The target is a cytochrome c domain-containing protein from Betaproteobacteria, and the sequence used may be just one domain of it. Its binding site is made mostly of loops, where methionines and other nonpolar side chains lie among serines, acidic groups and exposed backbone.

Target sequence: MSFARTLAATLGASATLACLSTADAASPRCPESRATKKAPDDYLQRKNPVAPEAYKKKVAEEIFFGDGLSIACASCHGAKGDGAGDMASMFDPPPRNFRCKATMADVPDGQVFWVVRFGSPGTSMPPHKHLSDERIWQVVLYLRQLAN

Starting design, a 75-residue minibinder: QITARQLIERFAKVMPKLLALKKEERIMLIKDAIKWLYHLKEKLENSEIDYKEEVEVVEKQIEILKKLLEKTKAQ

The two are predicted to dock like this:
């Protein structure tokens, strides 16, 4: 019975890998198409108000790698932000690969902000309603640096 | 629709990764996993679908992780 489950997963993965293998050998999930809920328009229109010179990398890293108060981004997204964190195998769809420039270029800052604040409906991404707007915007800048 | 069997299989895949971590990283990951499992439990309990079996699987996993957390802290 274990073999049958493995075969089914392999067949499904093979079809998916065929689509992904044409994109980027170094980043297995790049580009990726994902049907997740769009933020409301008032969030989609928001631009990150934090200027590059006001970027606080240490603040963003505390949130990304965890401060003990909230779930660390890296627990799911990985220390490199590639969607391959230690918890990632628990999730379908898997965590987004922030290192994929092709994918992230199509995701506005306001969408990222909204997903961090409220989670992504239909996925395992939890809300982080306790984070201030400023701290979320710092994380958004951090995430953009991951995509090169 | 998530099932109890799928949850058991996914939790089993995470456990070896957790045990391979160094003490401090393992403690952090366990705490995050527990927080996420409580979030999952709440979502399953609030669903119109009866997820009683799935909630029980989540509750058991939380207890396993709480015990592992205390054991890891004592190392």
């Amino acid at each position: 019975m274990s073999f049958a489950r493995t075969l089914a997963a392999t067949l499904g993965a093979s079809a998916t890998l065929a689509c992904l293998s044409t994109a980027d050998a170094a980043s297995p999930r790049c580009p990726e198409s994902r049907a997740t809920k769009k933020a409301p328009d008032d969030y989609l229109q928001r631009k990150n108000p934090v200027a590059p010179e006001a970027y606080k990398k240490k603040v963003a890293e505390e949130i990304f790698f965890g401060d003990g108060l909230s779930i660390a981004c890296a627990s799911c997204h990985g220390a490199k932000g590639d969607g391959a964190g230690d918890m990632a195998s628990m999730f379908d769809p898997p965590p987004r690969n922030f290192r994929c420039k092709a994918t992230m270029a199509d995701v506005p800052d306001g969408q990222v902000f909204w997903v961090v604040r409220f989670g992504s409906p239909g996925t395992s991404m939890p809300p982080h309603k306790h984070l201030s707007d400023e701290r979320i915007w710092q994380v958004v800048l951090y995430l953009r640096q991951l995509a090169n | 629709q998530i099932t109890a069997r799928q949850l058991i299989e996914r939790f089993a895949k995470v456990m070896p990764k957790l045990l391979a971590l160094k003490k401090e990283e393992r403690i952090m990951l366990i705490k995050d996993a527990i927080k996420w499992l409580y979030h999952l439990k709440e979502k399953l309990e609030n669903s119109e679908i009866d997820y009683k079996e799935e909630v029980e699987v989540v509750e058991k996993q939380i207890e396993i992780l709480k015990k592992l957390l205390e054991k890891t802290k004592a190392q």

The structures and binding outcomes described here are all computed, not measured.

In the starting model, the binder's first helix sets R10, F11 and V14 against target M90, and K17 against target D86. On its second helix, L29 and A33 meet target M87, D32 and K35 make hydrogen bonds along target G68 to S75, W36 lies among target M87, M90, F91 and S124, and H39 rests on target P126 and P127. Each trial mutates the parent sequence, meaning the best binder so far, and is compared with it.

Trial 1 changes K to R at position 17, L to R at position 29 and A to L at position 33, and is predicted to weaken binding greatly. The original residues cover target S75, D86 and M87, and the variant cannot be placed reliably. Extra charge and bulk may fit poorly beside the nonpolar M87, though the mutations are not tested separately here.

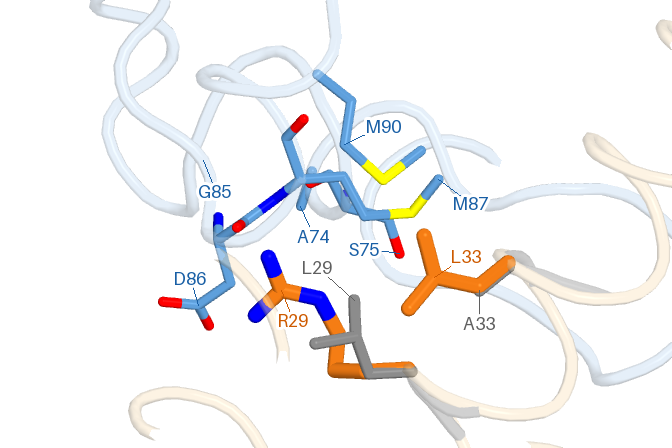
Binder positions 29 (L to R) and 33 (A to L), overlaid on the parent pose near target S75, D86 and M87, with old side chains gray, new ones orange and target residues blue. Only one of the repeated predictions is pictured each time, with dashes for its possible hydrogen bonds; the text counts only contacts that most of the models share.

Trial 2, V to I at position 14, is predicted to strengthen binding. Valine on this first helix touches target M90, while isoleucine also reaches M87. Its extra carbon probably fills nonpolar space between the two methionines. The mutation enters the parent sequence.

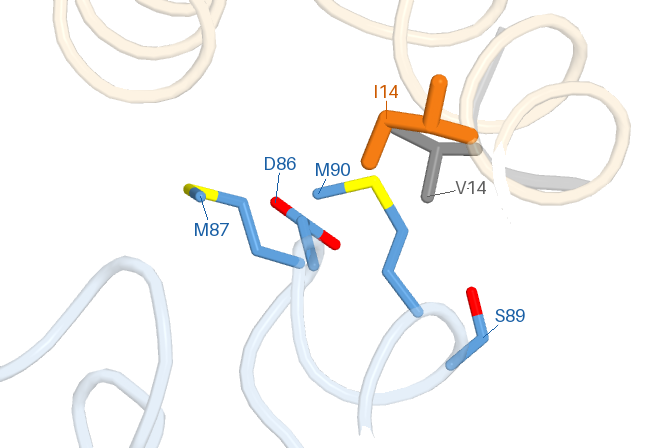
V to I at binder position 14, beside target M87 and M90.

In trial 3, L to N at position 29 and K to I at position 35 are predicted to weaken binding sharply. No dependable pose emerges. Asparagine may be too polar to replace leucine against target M87, and isoleucine lacks the amine with which lysine can hydrogen-bond to the backbone of target G68.

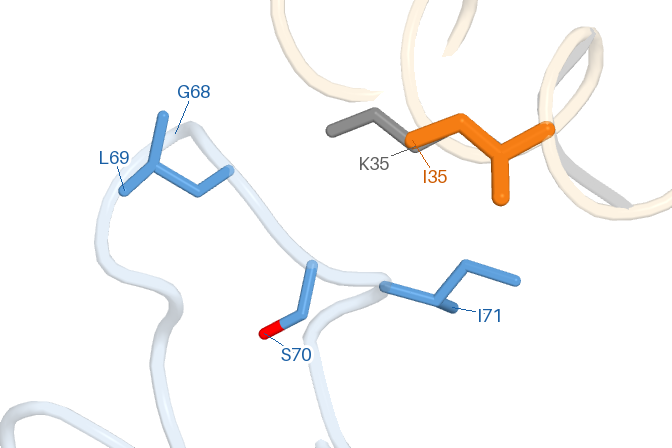
K to I at binder position 35, overlaid on the parent pose by target G68 to I71.

Trial 4 pairs L to A at position 21 with M to A at position 28, and predicted binding weakens greatly. Binder L21, in a loop, only grazes target D86, and M28, on the second helix, brushes target F65, G66, A72 and S75. Such light contacts do not explain why the variant has no clear placement. The larger side chains might support the binder's own fold.

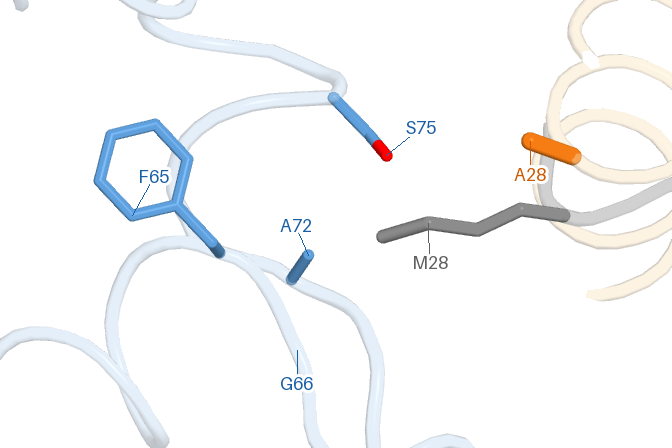
M to A at binder position 28, overlaid on the parent pose near target F65, A72 and S75.

Trial 5 combines R to Q at position 10, L to F at position 21 and D to F at position 32, which is predicted to weaken binding severely. The variant's pose is uncertain. In the parent sequence, R10 lies on target M90, and D32 hydrogen-bonds to target S75 and the backbone of A72. Phenylalanine can make neither bond, which is one plausible cause.

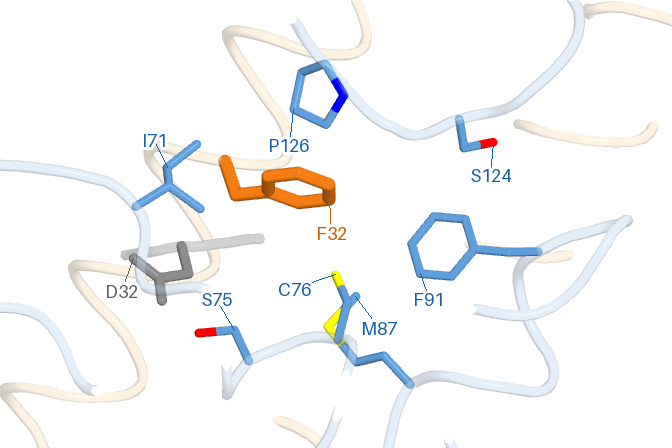
D to F at binder position 32, with target I71, S75 and M87.

Trial 6 changes only W to F at position 36, and is predicted to weaken binding greatly. Phenylalanine still contacts target M87, M90, F91 and S124, but the hydrogen bond to the S124 backbone disappears. An aromatic ring alone seems insufficient here: tryptophan offers both a broader face and a ring NH that can bond to backbone.

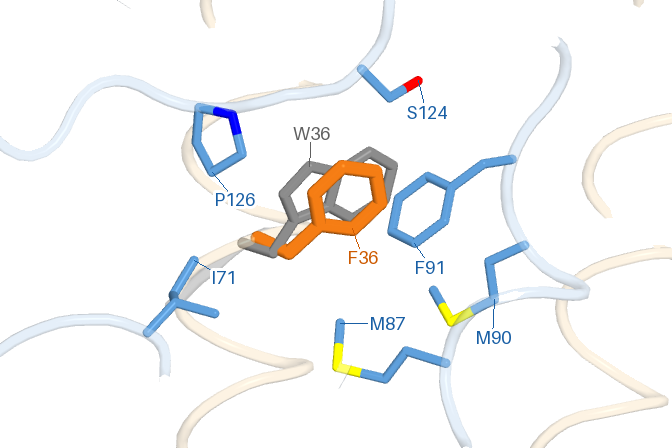
W to F at binder position 36, among target M87, M90, F91 and S124.

For trial 7, the mutations are L to Y at position 21, W to L at position 36 and H to V at position 39. Modelled binding weakens sharply, and no trustworthy complex forms. Leucine cannot bond to target S124 as tryptophan does, and valine may fall short of target P126 and P127. Given trial 6, losing W36 could be enough.

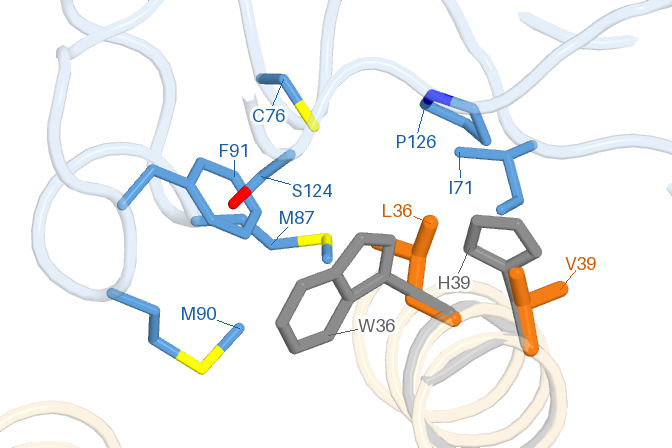
Binder positions 36 (W to L) and 39 (H to V), overlaid on the parent pose near target F91, S124 and P126.

Trial 8, K to E at position 60, is predicted to weaken binding greatly. This lysine sits on the third helix with no consistent target contact, yet the variant cannot be placed with confidence. The contacts offer no explanation, although reversing a charge might disturb the binder itself. The result is a reason for caution in blaming other losses on particular contacts.

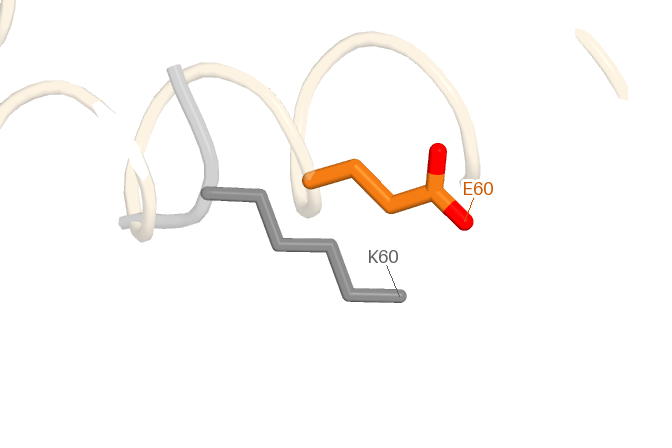
K to E at binder position 60, with no target residue close enough to draw.

Trial 9 changes R to S at position 10 and L to A at position 21, with a large predicted weakening of binding. The new contacts are unknown because the pose is unreliable. Both side chains shrink, so the binder may give up its R10 contact with target M90 and its faint L21 contact with target D86.

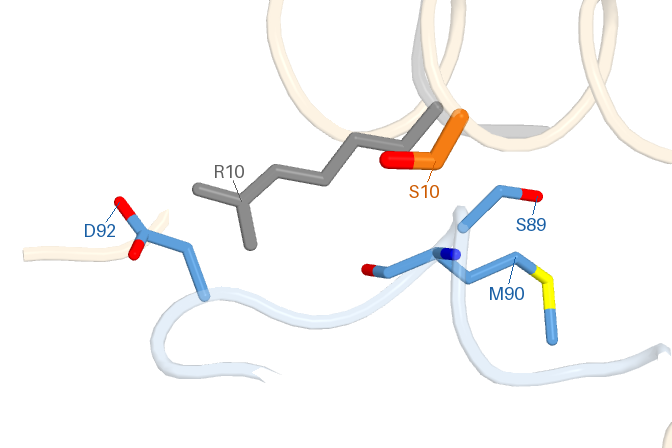
R to S at binder position 10, overlaid on the parent pose beside target S89, M90 and D92.

In trial 10, K to R at position 13, L to F at position 21 and K to R at position 35 are predicted to weaken binding severely. Binder K13 had touched target S89, and K35 had lain along target I71 while bonding to G68. The variant has no convincing pose. Since charge is preserved, side-chain size or shape is the likelier problem.

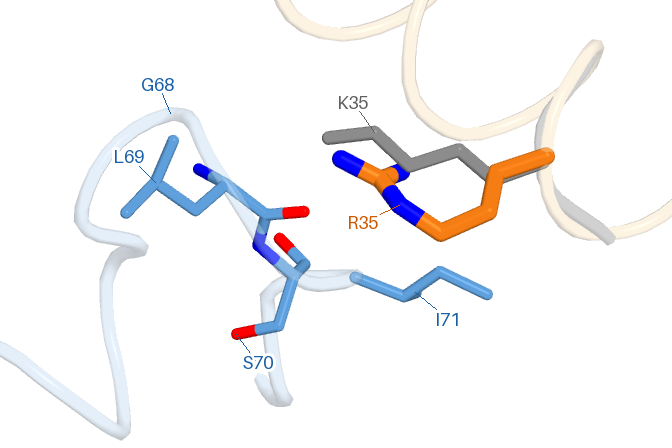
K to R at binder position 35, overlaid on the parent pose along target G68 to I71.

Trial 11 combines A to P at position 4, I to F at position 14 and E to R at position 25, and is predicted to strengthen binding. On the second helix, R25 forms a salt bridge with target D86, where glutamate had no lasting contact. F14 keeps both target methionines, M87 and M90, against a larger nonpolar surface, and position 4 stays off the interface. Binder K13 and A33 lose their contacts with target S89 and M87, respectively. The salt bridge is a plausible contributor, but no mutation is isolated, and all three are carried forward.

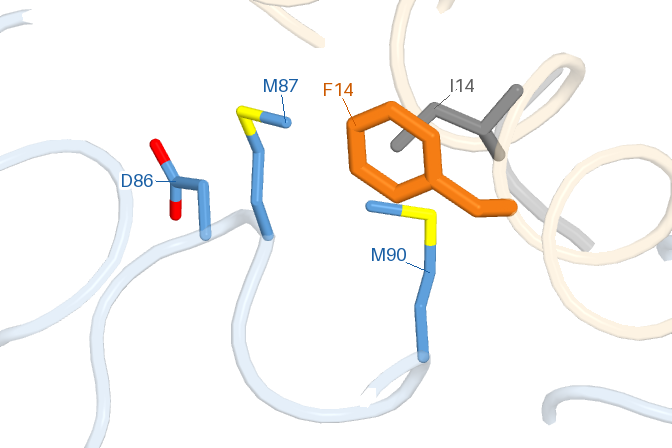
I to F at binder position 14, with the old binder overlaid on the new pose near target D86, M87 and M90.

Trial 12 changes I to Q at position 2 and L to I at position 29, and predicted binding strengthens. Near the binder's N-terminus, isoleucine only leaned on target D92. Glutamine touches F91 as well and hydrogen-bonds to the backbone of M90 and D92, which suggests that an amide suits this spot. Binder I29 retains target S75 and D86 but loses M87, while L21 settles against D86. Both mutations join the parent sequence, their separate effects unknown.

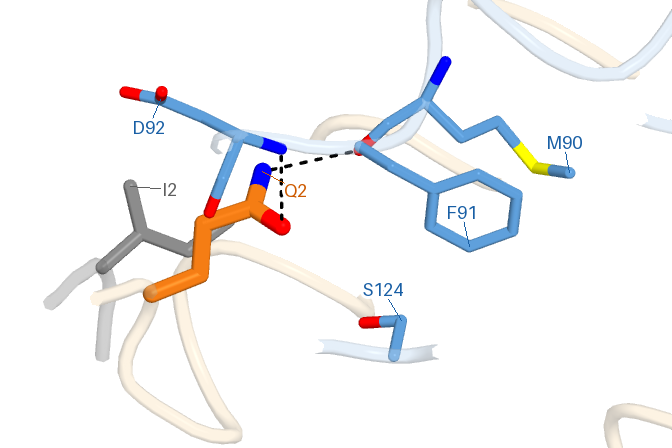
I to Q at binder position 2, beside target M90, F91 and D92.

Trial 13 introduces Q to T at position 1, R to G at position 25 and D to W at position 32. Together they are predicted to weaken binding greatly, leaving no reliable pose. Binder Q1 had touched target G122. Glycine cannot keep the salt bridge to target D86, and tryptophan probably crowds the spot where aspartate bonds to target A72 and S75.

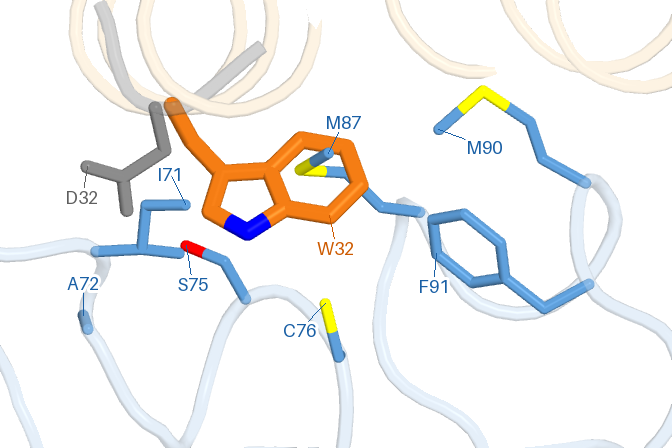
D to W at binder position 32, overlaid on the parent pose near target I71, A72 and S75.

With Q to M at position 1, R to M at position 25 and I to F at position 29, trial 14 is predicted to weaken binding sharply. Placement is again uncertain. Methionine at 25 has no charge to pair with target D86, and a ring at 29 may be too large beside target S75 and D86. The change next to target G122 could also matter.

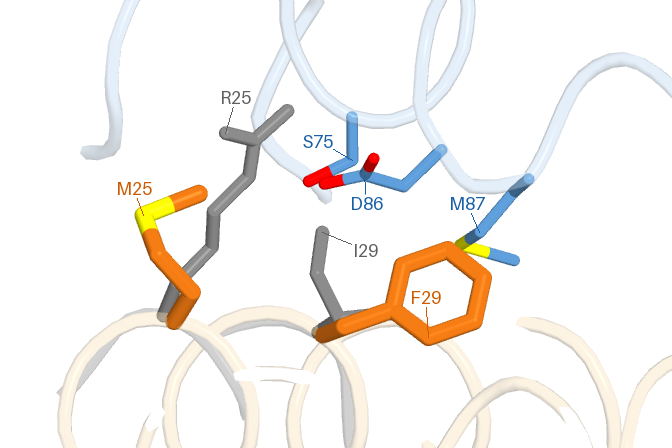
Binder positions 29 (I to F) and 25 (R to M), overlaid on the parent pose by target S75, D86 and M87.

Trial 15, Q to E at position 2, is predicted to weaken binding. Glutamate has nearly the same shape, but loses the backbone hydrogen bonds and puts a negative charge near target D92. Elsewhere, binder R10 gains a salt bridge to D92 and a contact with F91, and target M87 gains binder I29 but loses W36. The new contacts apparently do not offset the repulsion and lost bonds.

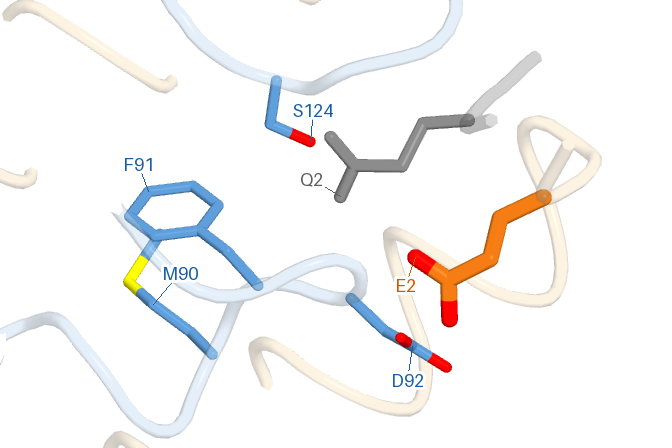
Q to E at binder position 2, beside target M90, F91 and D92.

Trial 16, K to R at position 17, is predicted to leave binding about the same. Lysine only skims target S89, whereas arginine hydrogen-bonds to it, perhaps gaining little over a bond to water. The parent sequence keeps lysine. This hints that positions 29 or 33 caused the loss in trial 1, although the surrounding sequence has since changed.

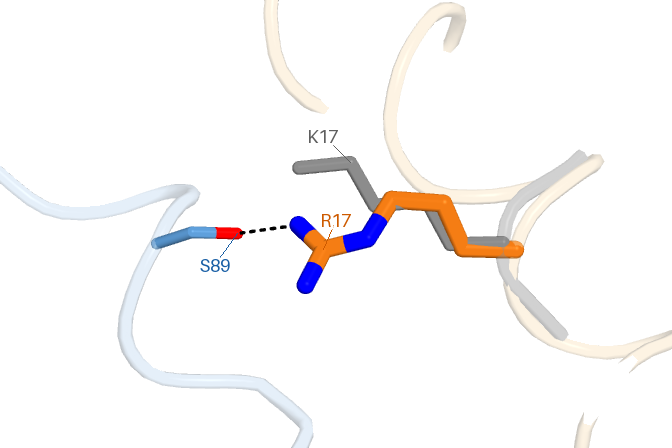
K to R at binder position 17, next to target S89.

The best design comes from trial 12 and is predicted to bind far more strongly than the start. It carries the new residues Q2, P4, F14, R25 and I29.

Final sequence: QQTPRQLIERFAKFMPKLLALKKERRIMIIKDAIKWLYHLKEKLENSEIDYKEEVEVVEKQIEILKKLLEKTKAQ

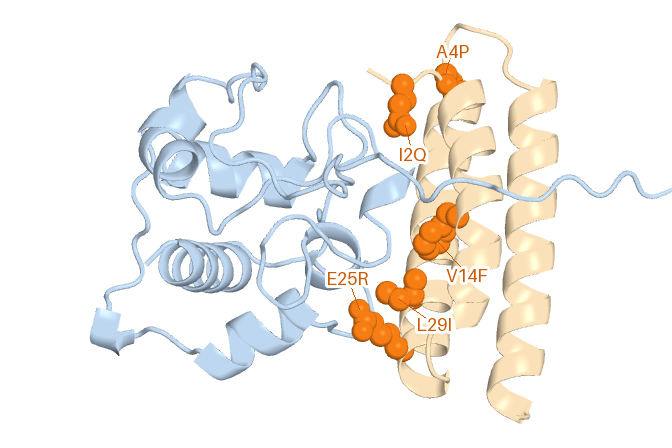
The whole final complex, with the target pale blue, the binder pale orange and side chains that differ from the start as orange spheres.

The predictions favor a binder that covers target M87, M90 and F91 with nonpolar side chains and surrounds them with well-matched polar groups. Single mutations give the clearest preferences: tryptophan at 36, bonding to the backbone of target S124; a neutral amide rather than an acid at 2, beside target D92; and a hydrophobic residue larger than valine at 14, reaching both methionines.

Combined mutations give less certain support for arginine at 25 opposite target D86, an aliphatic residue at 29, and aspartate at 32 for target A72 and S75. Binder R10 and F11 on target M90, K35 on target I71, and H39 on target P126 and P127 round out the main modelled interface. The predictions argue against shrinking W36, placing negative charge beside target D92 and, more tentatively, adding bulk at 29, 32 or 33. They also disfavor glutamate at 60, so even positions away from the target cannot be assumed free to change.